The site on this HxlR family transcriptional regulator posed a problem of mixed chemistry: a binder had to cover the oily side chains of neighbouring helices while accommodating the lysines and polar groups among them. The starting design was a 64-residue minibinder with two helices.

Target sequence: MAHDPNKPACRTISGLLQRVGDKWSVLVVHTLAHGSRRFSELRREIPSVSQRMLTLTLRNLERDGLVNRTVTPTVPPRVDYELTELGHALTVPINALSQWALDNVDAISAAQARFDAARDEPNPASFA

Starting binder: SISLVDVDKMLIIIFRVIRAAFQSLKDNTTSPENRADYQGFIDQIDTIIARLKRELAEDKAKEQ

Co-folded model of the target and the binder:
């Protein structure tokens, strides 16, 4: 079964799932919610992100209209990133779900561990 | 104190909740078109969860 990738609503929902499911995109959006940043500042604030991954992540967020990239023609050029109005609006549902998950992480982790320990043969539930 | 392991776990939990919502929509719709759309999102969510589980395992190994 597949959704219709030509429907505008289906494409939008699928794109949002891909962004919200990408930890680097979530971390960049979270960081930029606190204000504009240069690339080097984002690298410092998001430890473990590689330069290549951060570059790709920012490019995807810019393409999706969630991040603005501003180049000031100094020497060397100054590049700043900030959330768009749409990017700021996206933080609201992300923050709500994140807070719920953080509040419940121990209980959910314990339940997952009990479920997994009860099984002799882990089996993926379906073929994709 | 949010680590990459905690972010991975948080996202897995969030996507399981979103999956359950689409499963409920799929189970309650009478529209074959909507049912197919909901199944497509469920399949995408399953792919995302599988990737996040691999990343969780990798990030746990790095914290050792």
């Amino acid at each position: 079964m597949a959704h219709d990738p030509n429907k505008p609503a289906c494409r939008t929902i699928s794109g949002l799932l891909q962004r919200v499911g990408d930890k680097w995109s979530v971390l960049v959006v979270h960081t930029l919610a606190h204000g504009s940043r240069r690339f080097s500042e984002l690298r410092r604030e998001i430890p473990s992100v590689s330069q290549r991954m951060l570059t790709l992540t920012l490019r995807n967020l810019e393409r999706d209209g969630l991040v603005n990239r501003t180049v000031t023609p100094t020497v060397p050029p100054r590049v700043d990133y900030e959330l768009t109005e749409l990017g700021h609006a996206l933080t609201v549902p992300i923050n709500a779900l994140s807070q719920w998950a953080l509040d419940n992480v121990d209980a959910i982790s314990a339940a997952q561990a009990r479920f997994d320990a009860a099984r002799d043969e882990p089996n993926p539930a379906s073929f994709a | 104190s949010i680590s990459l392991v905690d972010v991975d776990k948080m996202l897995i939990i969030i996507f399981r909740v979103i999956r359950a919502a689409f499963q409920s929509l799929k189970d309650n719709t009478t529209s074959p078109e909507n049912r197919a759309d909901y199944q497509g999102f469920i399949d995408q969510i399953d792919t995302i969860i599988a990737r996040l589980k691999r990343e969780l395992a990798e990030d746990k190994a790095k914290e050792q």

All structures and binding outcomes here were computed, not measured. Each step altered the best design so far, called the template. Binder residues go by position, and a letter joined to a number, such as K23, always denotes a target residue.

The first step, L to Y at position 11 with R to K at position 16, left a far weaker predicted binder. The leucine had rested against K23, while the arginine only grazed Q112. The variant could not be placed reliably on the target, so crowding by the tyrosine ring was only a possible cause.

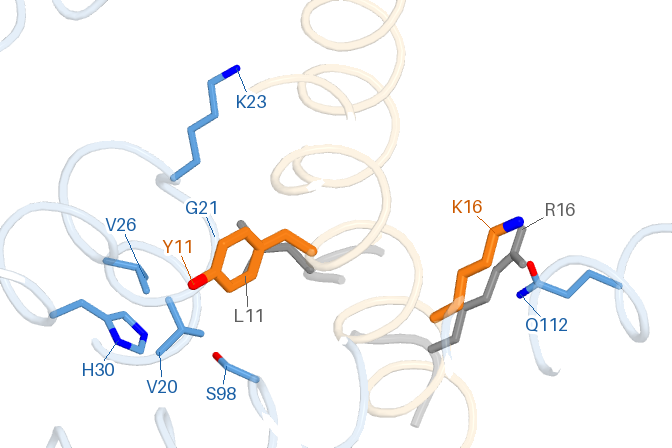
L to Y at position 11 and R to K at position 16 near K23 and Q112, with old side chains gray, new ones orange and target residues blue. In every panel, a dashed line is a polar contact in that particular model; the text goes by what most predictions agree on, which may be fewer bonds.

The binder bearing F to V at position 41 and Q to E at position 44 was predicted to engage the target less tightly than the template. The phenylalanine had covered C10, I13 and L17, whereas valine hardly reached S14 and L17. Glutamate traded the glutamine's hydrogen bonds to S14 for one to Q18. New packing elsewhere apparently did not make up the difference.

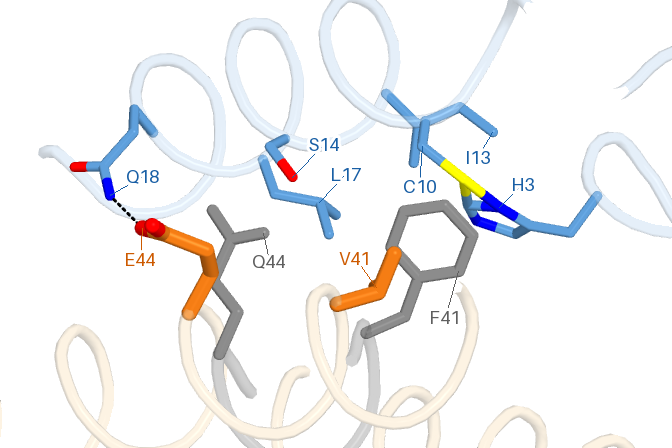
F to V at position 41 and Q to E at position 44, with C10, I13, S14, L17 and Q18.

With Q to Y at position 44 and E to D at position 55, the complex was expected to be much less stable. The original residues had hydrogen-bonded to S14 and formed a salt bridge with K23, respectively. A bulky ring or a shortened acid might have disrupted these pairings, but no dependable model of the complex emerged.

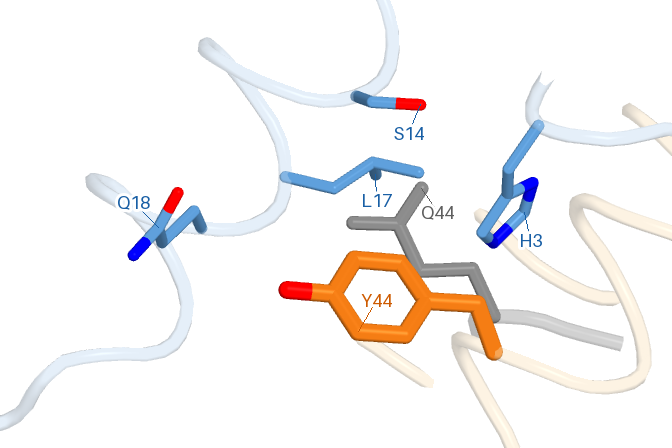
Q to Y at position 44, with S14, L17 and Q18.

Predicted binding by the variant with G to A at position 40 and D to E at position 59 trailed that of the template. Alanine lost the glycine's faint touch on H3, glutamate kept the salt bridge to K23, and positions 41 and 48 gained packing. These contacts did not explain the decline.

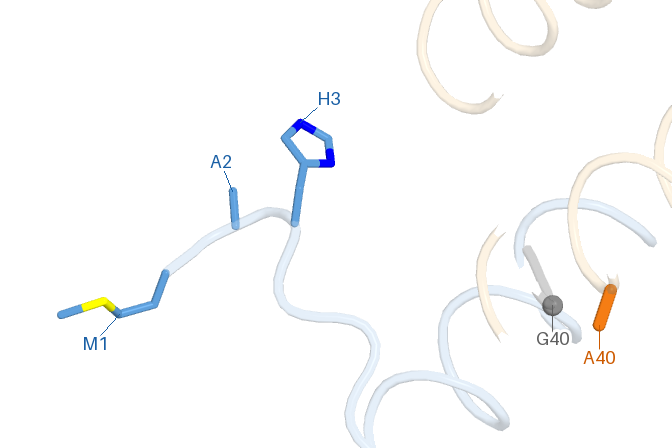
G to A at position 40, with M1, A2 and H3.

The variant with V to L at position 7 and F to M at position 15 outperformed the template in predicted binding. The longer leucine settled against K23 and L27, which valine had only brushed. Flexible methionine stayed on V20 and G21 but gave up the ring's contact with L17. Elsewhere the first helix gained S48 and L102, while position 13 lost V105 and position 17 lost W100. A better overall seating was plausible, and both substitutions entered the template.

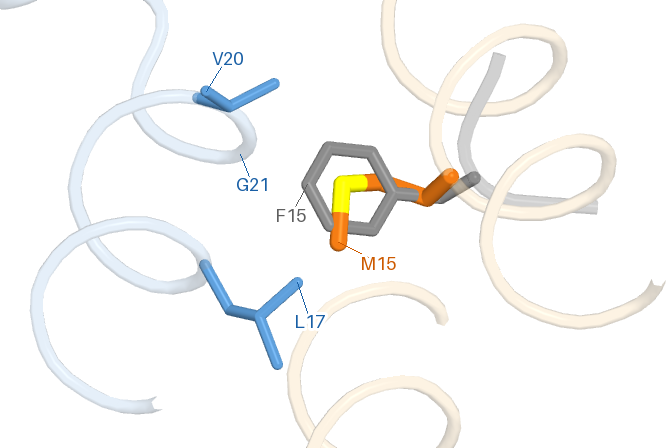
F to M at position 15, with L17, V20 and G21.

Against this new baseline, L to F at position 11 with D to N at position 37 sharply lowered predicted affinity. The leucine had lain on K23, and the aspartate had paired with K7 and packed against C10. The variant's placement was uncertain, leaving both the added ring and the lost charge as suspects.

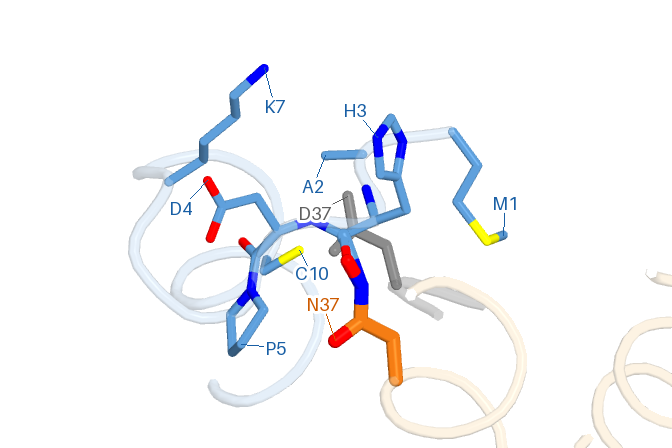
D to N at position 37, with K7 and C10.

L to R at position 4 with D to E at position 37 left the binder far weaker in the prediction. Arginine kept the leucine's contact with S48 but lost W24. Glutamate, though still acidic, lost the salt bridge and merely skimmed H3, K7 and C10, suggesting that length mattered here as well as charge.

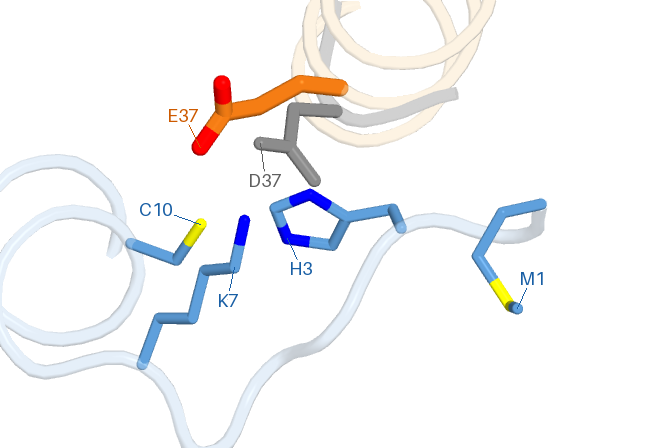
D to E at position 37, with H3, K7 and C10.

The binder carrying D to N at position 8 and L to Y at position 52 was modelled as engaging the target much less tightly than the template. The aspartate had formed a salt bridge with K23, which neutral asparagine could not do, and the leucine had lain just within reach of G21. Without a trustworthy structure, lost charge and added bulk could not be told apart.

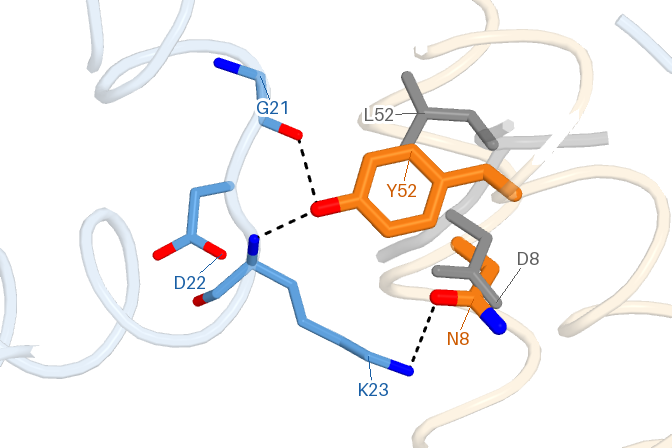
D to N at position 8 and L to Y at position 52, with G21, D22 and K23.

Given D to E at position 8 and P to K at position 32, the complex was predicted to be about as stable as before. Glutamate preserved the salt bridge and also packed against K23, so this position seemed to accept either acid. Position 32 made no lasting target contact in either form. The template was unchanged.

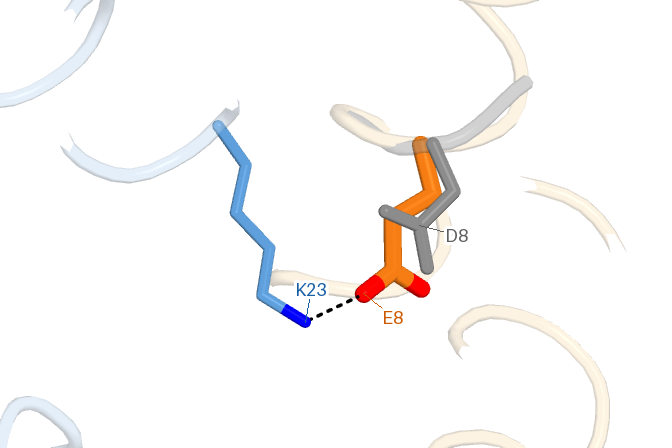
D to E at position 8, with K23.

Computed binding with I to T at position 14 and F to I at position 41 fell far behind that of the template. The smaller, polar threonine kept L97 but lost S98. Isoleucine at position 41 held only I13, releasing C10 and L17. Position 18 gained L17 as position 44 lost it, but thinner nonpolar coverage on both helices probably outweighed that gain.

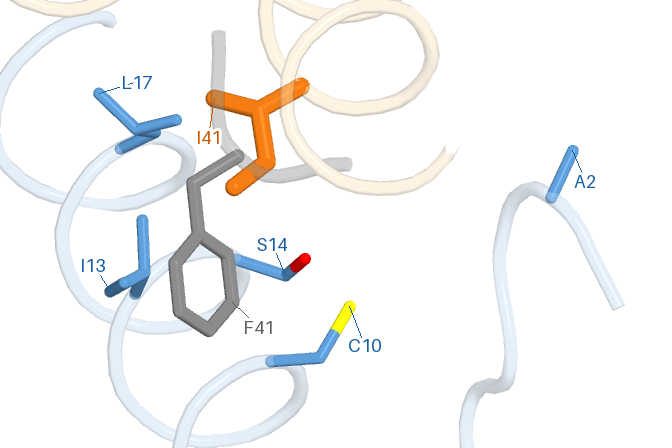
F to I at position 41, with C10, I13 and L17.

The variant with L to V at position 11 and N to D at position 34 bettered the template in modelled binding. Valine kept K23 and added G21, and position 8 now packed against K23 too. Position 34 had no persistent target contact before or after. A compact side chain may have let the helix sit closer over the glycine, consistent with the earlier aromatic results, although its effect was not isolated. Both substitutions were carried forward.

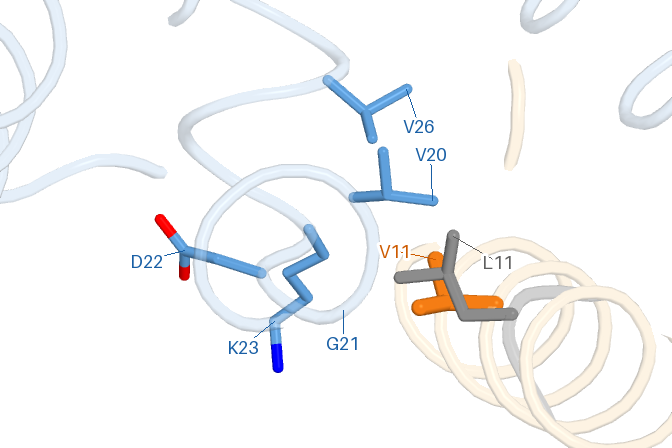
L to V at position 11, with V20, G21 and K23.

Relative to that template, L to I at position 4 with I to E at position 13 greatly reduced predicted affinity. Position 4 still touched W24 and S48. At position 13, isoleucine had nestled among W100, A101, V105, I108 and F127, and glutamate retained only A101 and I108. A charge in this oily patch was the likelier cost, though the acid at position 33 also moved close to the like-charged D4.

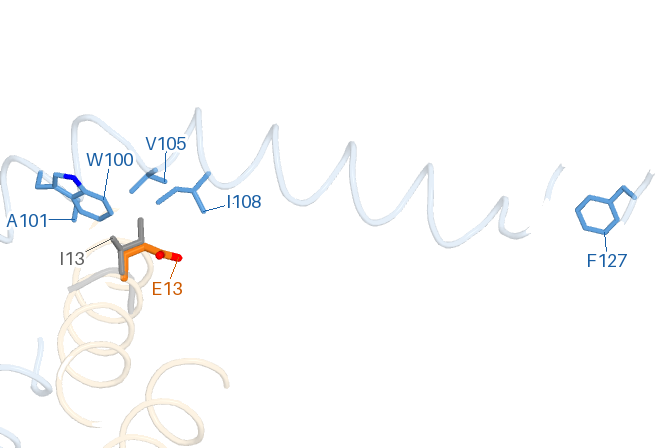
I to E at position 13, with W100, A101, V105, I108 and F127.

L to D at position 7 with K to Y at position 60 yielded a much weaker computed binder. Aspartate stayed against nonpolar L27, a poor partner for a charge, and lost the leucine's contact with K23. Tyrosine lost the lysine's slight touch on F127. Position 4 also let go of W24, and position 55 of its salt bridge to K23, suggesting a wider disturbance.

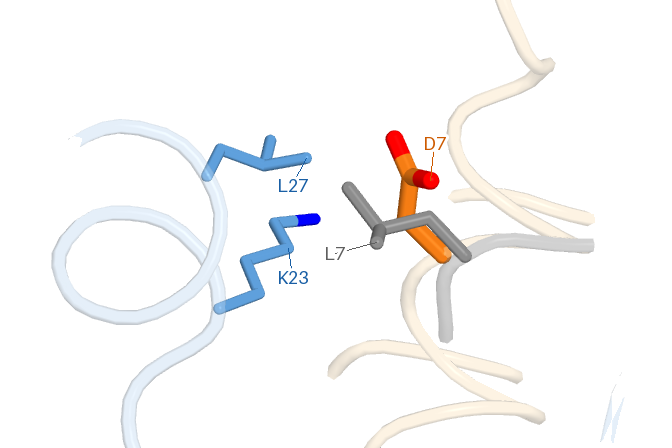
L to D at position 7, with K23 and L27.

The binder with E to Q at position 33 and I to V at position 48 was expected to hold the target less tightly than the template. Glutamine gave up the salt bridge to K7 and only brushed D4. The shorter valine kept G21 but no longer reached L17 or Q18. Either loss could have contributed.

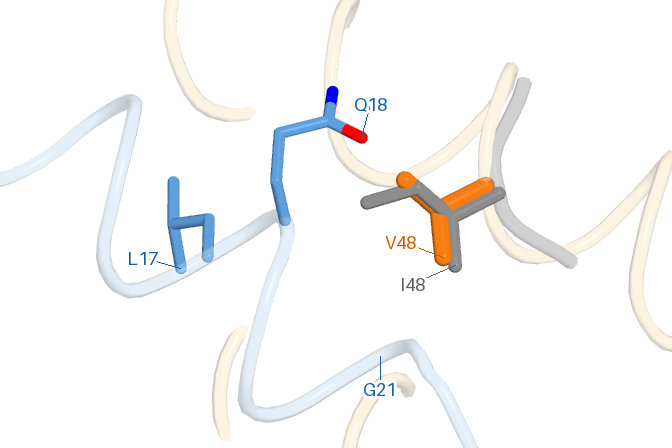
I to V at position 48, with L17, Q18 and G21.

With L to E at position 4 and E to Q at position 33, the modelled complex was far less stable. The new glutamate remained on W24 and S48 and formed a salt bridge with K23, but position 55 lost its own bridge to that lysine. Position 33 again lost its pairing with K7. The added acid may simply have displaced an existing partner while putting charge against a tryptophan.

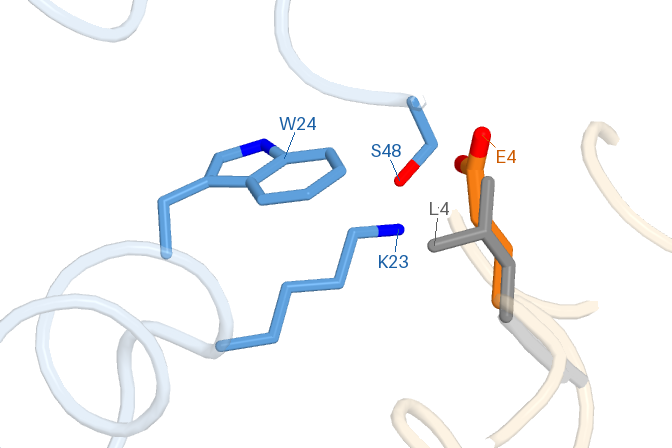
L to E at position 4, with K23, W24 and S48.

Predicted binding with A to E at position 36 and Q to D at position 44 surpassed that of the template. Position 36 exchanged marginal contacts with A2 and H3 for one with M1. Aspartate kept a hydrogen bond to S14 but shed the glutamine's backbone bond and its packing on S14 and L17. The contacts offered no clear reason for the gain. Both substitutions were kept.

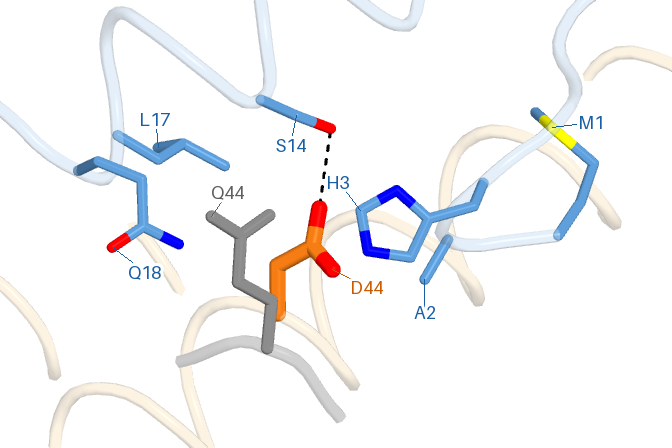
Q to D at position 44, with S14, L17 and Q18.

That design was the best overall, with a confidently modelled interface and far better predicted binding than the start. It carried L at position 7, V at 11, M at 15, D at 34, E at 36 and D at 44.

Final binder: SISLVDLDKMVIIIMRVIRAAFQSLKDNTTSPEDREDYQGFIDDIDTIIARLKRELAEDKAKEQ

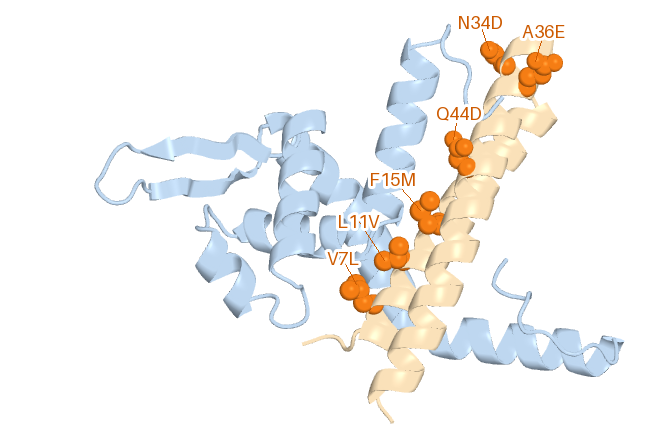
The final complex, with the target pale blue, the binder pale orange and side chains that differ from the start as orange spheres.

Because substitutions came in pairs, the preferences at single positions remained inferences. On the first helix, the predictions favored nonpolar side chains: leucine at positions 4 and 7 against W24 and L27, compact valine at 11 and methionine at 15 over G21, and isoleucine at 13 and 14 against the stretch from L97 to I108. On the second, they favored phenylalanine at 41 and isoleucine at 48 around L17, with a short hydrogen-bonding aspartate at 44 facing S14. Acids at 8, 55 and 59 served K23, and glutamate at 33 and aspartate at 37 were favored near K7, although only the latter held that salt bridge in the final model. The predictions argued against rings at 11 or 44, charges at 4, 7 or 13, smaller side chains at 14, 41 or 48, and neutral amides in place of the acids at 8, 33 and 37.